Reshaping a minibinder against elongation factor Ts

The starting design was a 90-residue minibinder, modelled against elongation factor Ts from Flavobacteriales, or possibly one domain of it. The structures and outcomes described here are a model's predictions, plausible but untested by experiment.

Target sequence: MHAGNKLASLVSLSKKTPDSPEISKNISMQVAAMNPIALDKESVDKNTIDKETQIIKEQLIQEGKPEKIIENIAKGKLNKFFKDNTLINQNYIKESKISVKDYINSIDKELEIRNFSRLSLS

Starting design: GEEEKEEIYIISLLLSKEDEKDKRKITKLLKKKLKEMVKKEKEKEKEIPPVRVYPESEKIGDKYYLIFFIDGLPPKNVKELAEILLEGAQ

The predicted pose of the binder on its target:
Amino acid sequence: MHAGNKLASLVSLSKKTPDSPEISKNISMQVAAMNPIALDKESVDKNTIDKETQIIKEQLIQEGKPEKIIENIAKGKLNKFFKDNTLINQNYIKESKISVKDYINSIDKELEIRNFSRLSLS
Amino acid sequence: GEEEKEEIYIISLLLSKEDEKDKRKITKLLKKKLKEMVKKEKEKEKEIPPVRVYPESEKIGDKYYLIFFIDGLPPKNVKELAEILLEGAQ
Repeated sequence: MHAGNKLASLVSLSKKTPDSPEISKNISMQVAAMNPIALDKESVDKNTIDKETQIIKEQLIQEGKPEKIIENIAKGKLNKFFKDNTLINQNYIKESKISVKDYINSIDKELEIRNFSRLSLS
Repeated sequence: GEEEKEEIYIISLLLSKEDEKDKRKITKLLKKKLKEMVKKEKEKEKEIPPVRVYPESEKIGDKYYLIFFIDGLPPKNVKELAEILLEGAQ
């Protein structure tokens, strides 16, 4: 087995500063490791949100939960979905008690992730 | 953010193990392919700024990453280069 493993990640940042190389390195490893589907909550497409919401609510109905409680529980589960699956909100792999956004802001509050991709073979 | 003229791109390859022979092979492949891309762009009469590539490696937990900092290459060329490196890491 070679080094191949099956993943590469690409990251670009909004600006070039002395800190950009270290930030882009750490974010690229985050993307490869944690497979975010979007940059942030606002970038998740509505169809994905609707499908995830429906799955959550159907599971709660099957568990017999009252409708009033289902709405509140579903909101919490959807928030966890956004936290786990959007890049800036994920727990940062090098220090899991902070988010990726917190990591970046601790160094440069104006720097943003412009784009990222995760590529796999097979 | 405001639009910037220069962007830093990074390619991270997740590796199954740390192996200096594989790191050298992948780095050599990157440098070869980059020279080809720069030559092709110059043949189109495009001005390409100097392209710098700085390899590094890092381990987080039991996962090894081979990391290339790429400055000066357009986004589509960076993606093509990443695909070539990923295939060459097999």

The binder's first strand paired with the target's strand from Leu7 to Val11. Its second and third strands lay against the target helix bearing Pro21, Lys25 and Met29, while its second helix rested on target Leu10 and Leu121. Each design was made from the best design so far, and its changes were kept only if it came out ahead.

The first design combined S12Q and A89T. Binder Ser12 paired with target Ser9 and touched Ser28, while binder Ala89 grazed target His2. The pair was predicted to be damaging. Gln12 hydrogen-bonded to target Ser28 and Met29 but lost the strand pairing, perhaps because it was too long for the space. Thr89 touched target Met1.

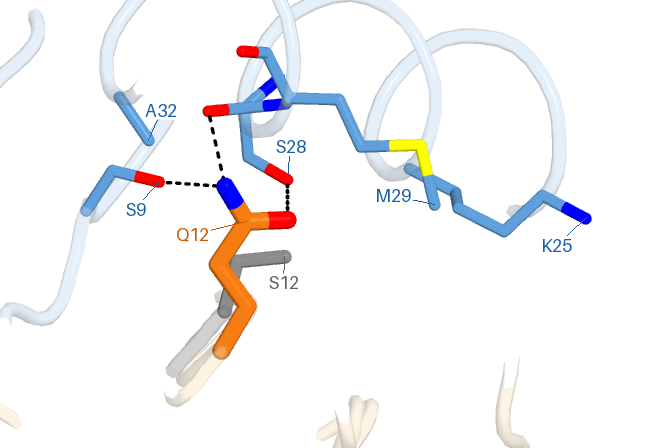
S12Q near target Ser9, Ser28 and Met29, with the old side chain gray, the new one orange and target residues blue. These views use one predicted model apiece and draw its polar contacts as dashes; the description keeps to bonds found in a majority of the models.

Next came E4K, in a loop with no lasting target contact, and Y65A, at a third-strand tyrosine lying on target Met29. This design was predicted to bind more weakly. Neither new residue held the target, and uncovering the hydrophobic methionine was the likelier cost.

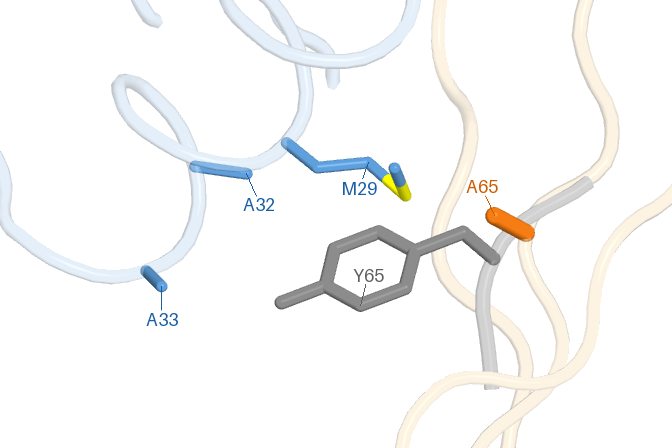
Y65A beside target Met29, Ala32 and Ala33.

Y65D changed the same tyrosine, together with Q90I, where the binder's last residue touched target Leu121. The predicted loss was large. Ile90 kept that contact, but Asp65 hardly reached target Met29, and binder Ile60 left target Ile93 and Lys94. A short, charged side chain probably suited this hydrophobic patch poorly.

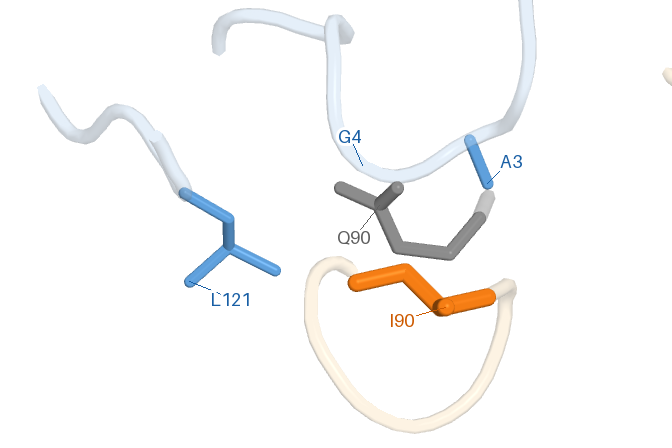
Q90I near target Gly4 and Leu121, with the old binder overlaid on the new pose.

F69E replaced a third-strand ring touching target Pro21 and Lys25, and V78I a helix residue on target Leu10. The model tolerated both together. Glu69 kept only the proline contact and Ile78 stayed on the leucine, suggesting that the ring was dispensable.

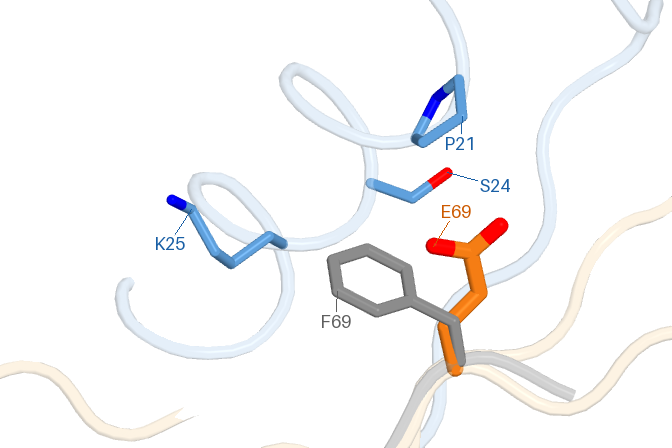
F69E beside target Pro21 and Lys25.

I10A shortened a first-strand residue that paired with target Val11 and leaned on Val11, Ser24 and Lys25. It was predicted to be advantageous and was kept. Ala10 retained the backbone bond but packed only against target Ser24. A smaller side chain may have let the strand settle more comfortably against the target helix.

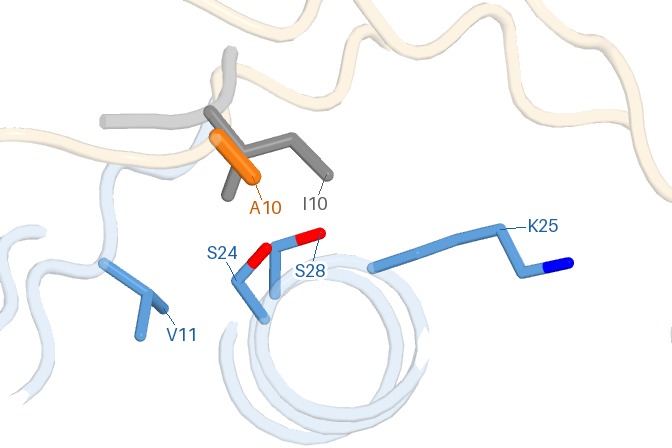
I10A among target Val11, Ser24 and Lys25.

S12A and F69I followed. Binder Ser12, still paired with target Ser9, now also hydrogen-bonded to Ser28, and binder Phe69 lay on target Pro21 and Lys25. The design came out ahead in the prediction, and both changes were carried forward. Ala12 lost the bond to Ser28 but kept the pairing and packing, and Ile69 touched the same residues as the ring had. Compact nonpolar groups may have fitted better, though neither was tried alone.

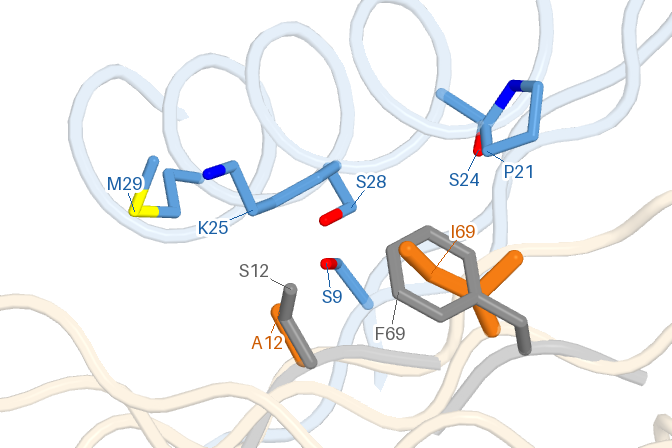
S12A and F69I with target Ser9, Pro21, Lys25 and Ser28.

E2K and K17R altered binder loop residues that had no stable hold on the target. The prediction was essentially unchanged. Neither replacement found a lasting partner, as might be expected at the margins of an interface.

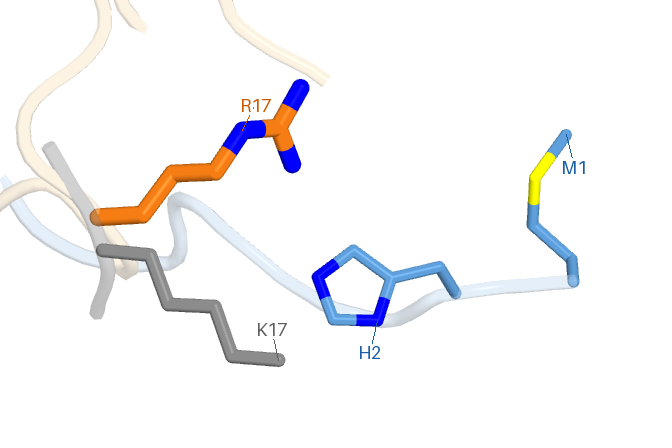
K17R near target Met1 and His2.

I8T changed a first-strand residue touching target Ser20 and Pro21, and E56Q a second-strand residue touching target Lys25. The pair came out level in the model. Thr8 lost the proline contact, while Gln56 hydrogen-bonded to the lysine, so small effects may have cancelled.

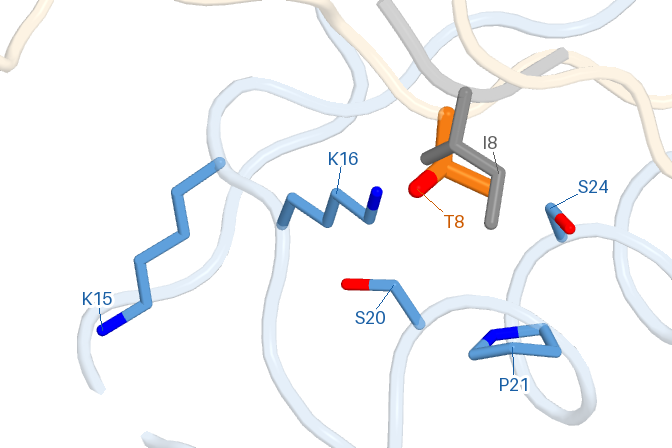
I8T beside target Ser20 and Pro21.

E7V removed a binder loop glutamate that formed a salt bridge with target Arg114. It was predicted to be tolerated. Val7 only brushed the arginine, implying that the bridge added little, as is common for charge pairs exposed to water.

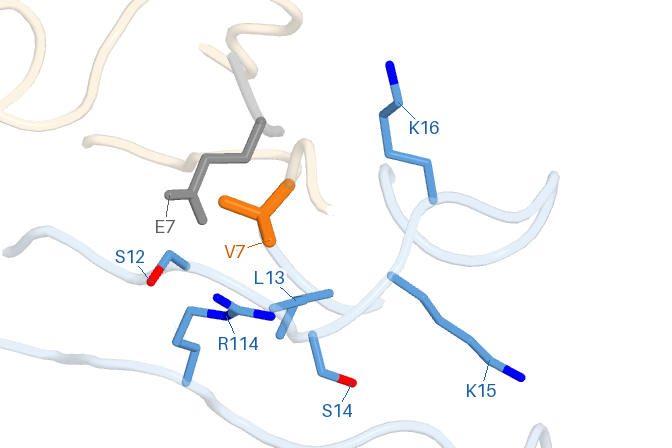
E7V near target Ser12, Leu13 and Arg114.

E3S changed another binder loop glutamate, this one without a regular partner. Predicted binding stayed about the same. Ser3 grazed target Arg114, probably too lightly to matter.

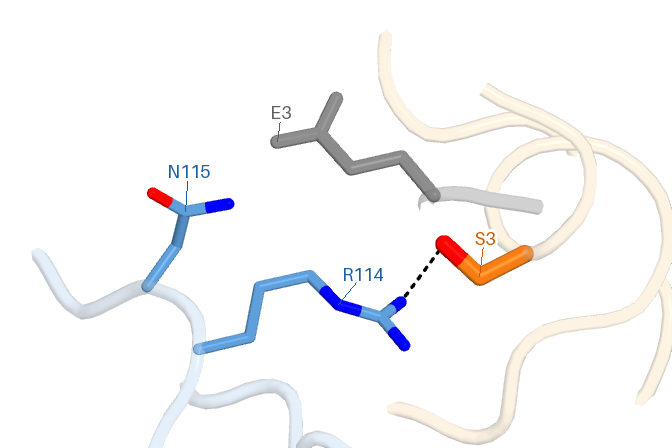
E3S near target Arg114 and Asn115.

A89I enlarged a residue at the end of the binder's second helix, whose backbone hydrogen-bonded to target Lys6. The change was neutral in the prediction. Ile89 lost the bond and scarcely met the lysine, so this spot seemed to contribute little.

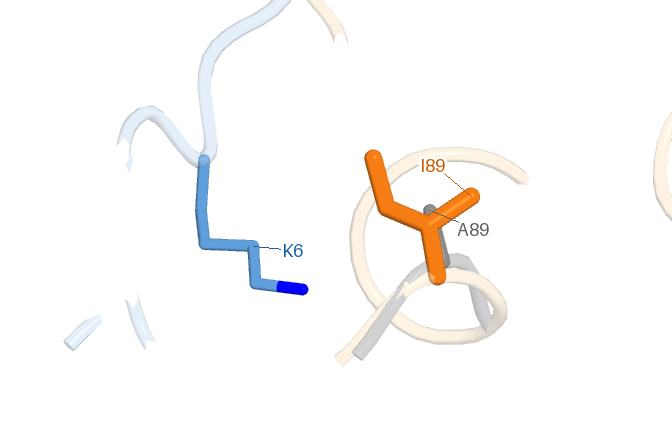
A89I beside target Lys6.

E7A and Y65W replaced the binder's partners for target Arg114 and Met29, respectively. By the model, this design was less likely to bind. Ala7 lost the salt bridge, while Trp65 covered target Met29 and reached Ala33. Since valine had been tolerated at position 7, the bulky tryptophan was the stronger suspect, although its contacts showed no obvious fault.

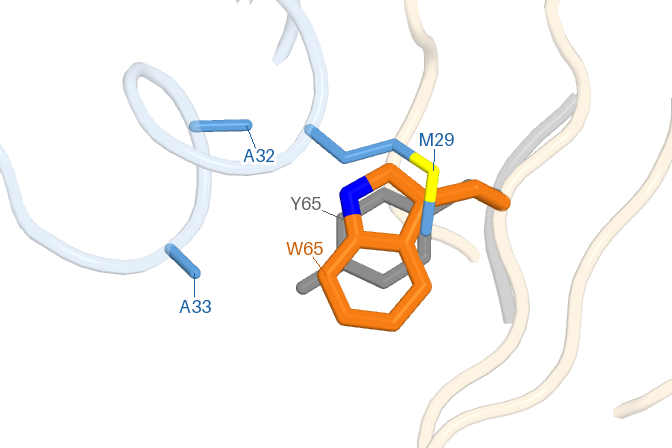
Y65W against target Met29 and Ala33.

E58R came with E83D. Binder Glu58, on the second strand, bridged target Lys25 and Lys94 and touched Met29, whereas binder Glu83 just skimmed target Leu119. The design fell far behind in the prediction. Arg58 found target Glu22, but gave up both lysine bridges and put a positive charge near Lys25. With Asp83 still peripheral, the charge reversal was the probable cause.

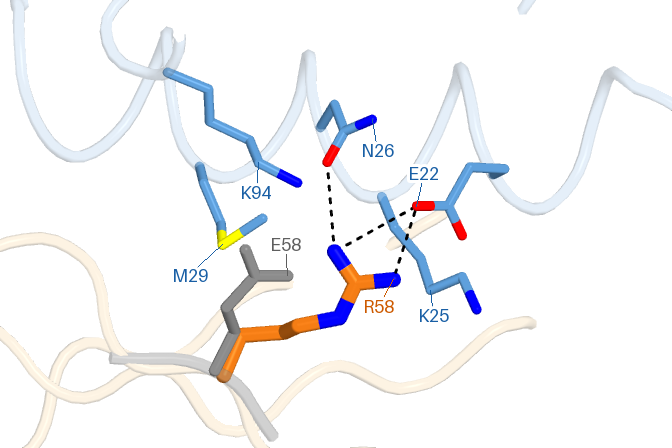
E58R among target Glu22, Lys25, Met29 and Lys94.

I8E and Y9Q changed neighbors on the first strand. Binder Ile8 touched target Ser20 and Pro21, and binder Tyr9 lay on target Leu10 and Ser12. The result was a predicted gain, and both were kept. Glu8 made a backbone bond with target Leu13, hydrogen-bonded to Ser20 and reached Lys16, while Gln9 stayed on target Ser12. The longer strand pairing may have helped.

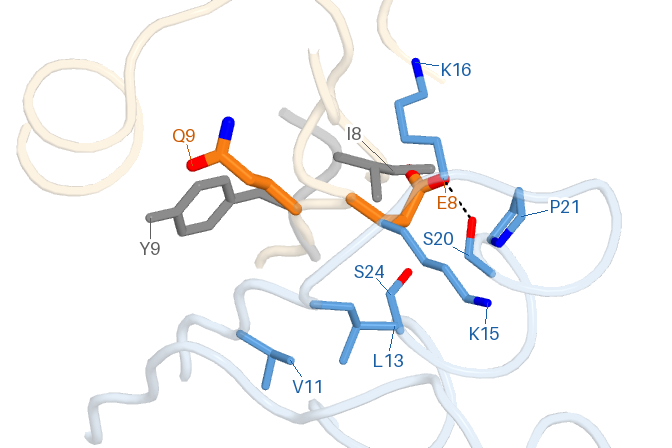
I8E and Y9Q near target Leu13, Lys16, Ser20 and Pro21.

A82K put a long, charged side chain where the binder's second helix rested on target Leu10. It was predicted to bind much more weakly. Lys82 lay against target Leu119 instead, and binder Lys79 also lost touch with target Leu10. There was probably too little room for lysine at this close hydrophobic contact.

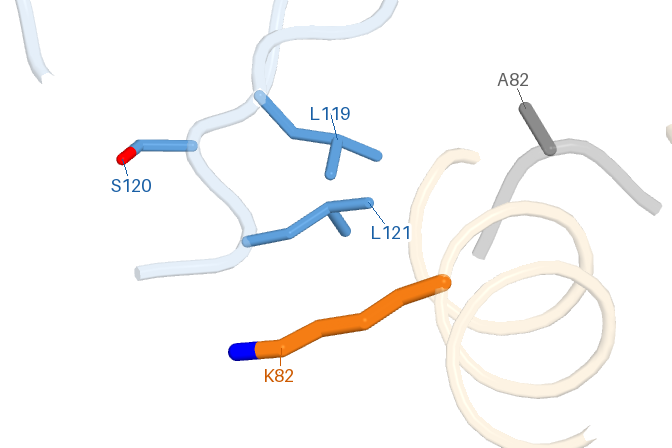
A82K near target Leu119 and Leu121, with the old binder overlaid on the new pose.

E8I reversed the change at position 8, where glutamate bonded to target Leu13 and Ser20. With it came L86V, at a helix residue nestled among target Lys6 to Ala8 and Leu119 to Leu121. The pair was predicted to be tolerated. Ile8 kept the backbone bond, and Val86 still touched target Lys6, Ala8 and Leu121, apparently enough to hold the helix.

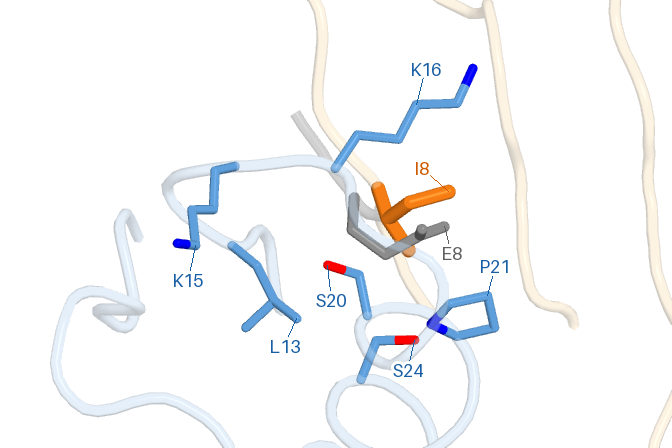
E8I, made with L86V, near target Leu13, Lys16 and Ser20.

E8I was also tried alone, again replacing the glutamate that met target Leu13, Lys16, Ser20 and Pro21. Predicted binding hardly moved. Ile8 lost the hydrogen bond to target Ser20 but still paired with Leu13. The glutamate thus seemed unnecessary, pointing to Y9Q as the main source of the earlier gain, perhaps by letting the strands pair further.

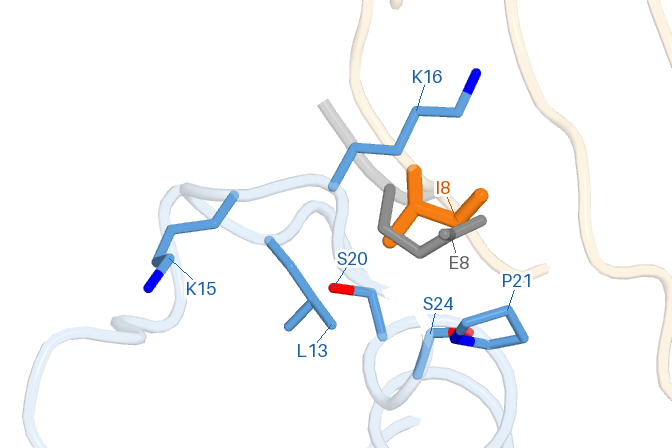
E8I alone, near target Leu13, Ser20 and Pro21.

The best design overall carried I8E, Y9Q, I10A, S12A and F69I. It came out far ahead of the starting design in the prediction, with a confidently modelled interface.

Final design: GEEEKEEEQAIALLLSKEDEKDKRKITKLLKKKLKEMVKKEKEKEKEIPPVRVYPESEKIGDKYYLIFIIDGLPPKNVKELAEILLEGAQ

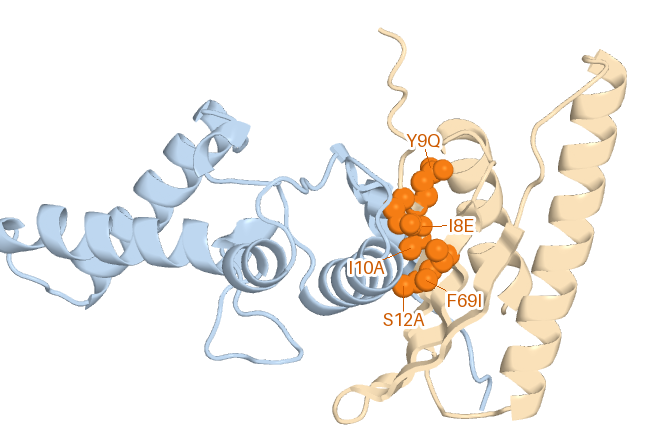
The final complex, with the target pale blue, the binder pale orange and the changed side chains as orange spheres.

For this target, the predictions favor a binder strand whose positions 8, 10, 12 and 14 pair with target Leu13, Val11, Ser9 and Leu7. They prefer alanine at binder position 10 and glutamine over tyrosine at 9, while 8 accepts glutamate or isoleucine. On the evidence of paired changes, they also favor a small residue at 12, an acid at 58 between target Lys25 and Lys94, and tyrosine at 65, joining binder Ile60 and Ile67 around target Met29. Position 69 is more permissive. On the binder's helix, they favor alanine at 82 against target Leu10 and a branched hydrophobic residue at 86.

The things to avoid, by the model, are a long charged residue at 82 and, less certainly, positive charge at 58, glutamine at 12, and alanine, aspartate or tryptophan at 65. Changes confined to the binder's loops offered no predicted benefit.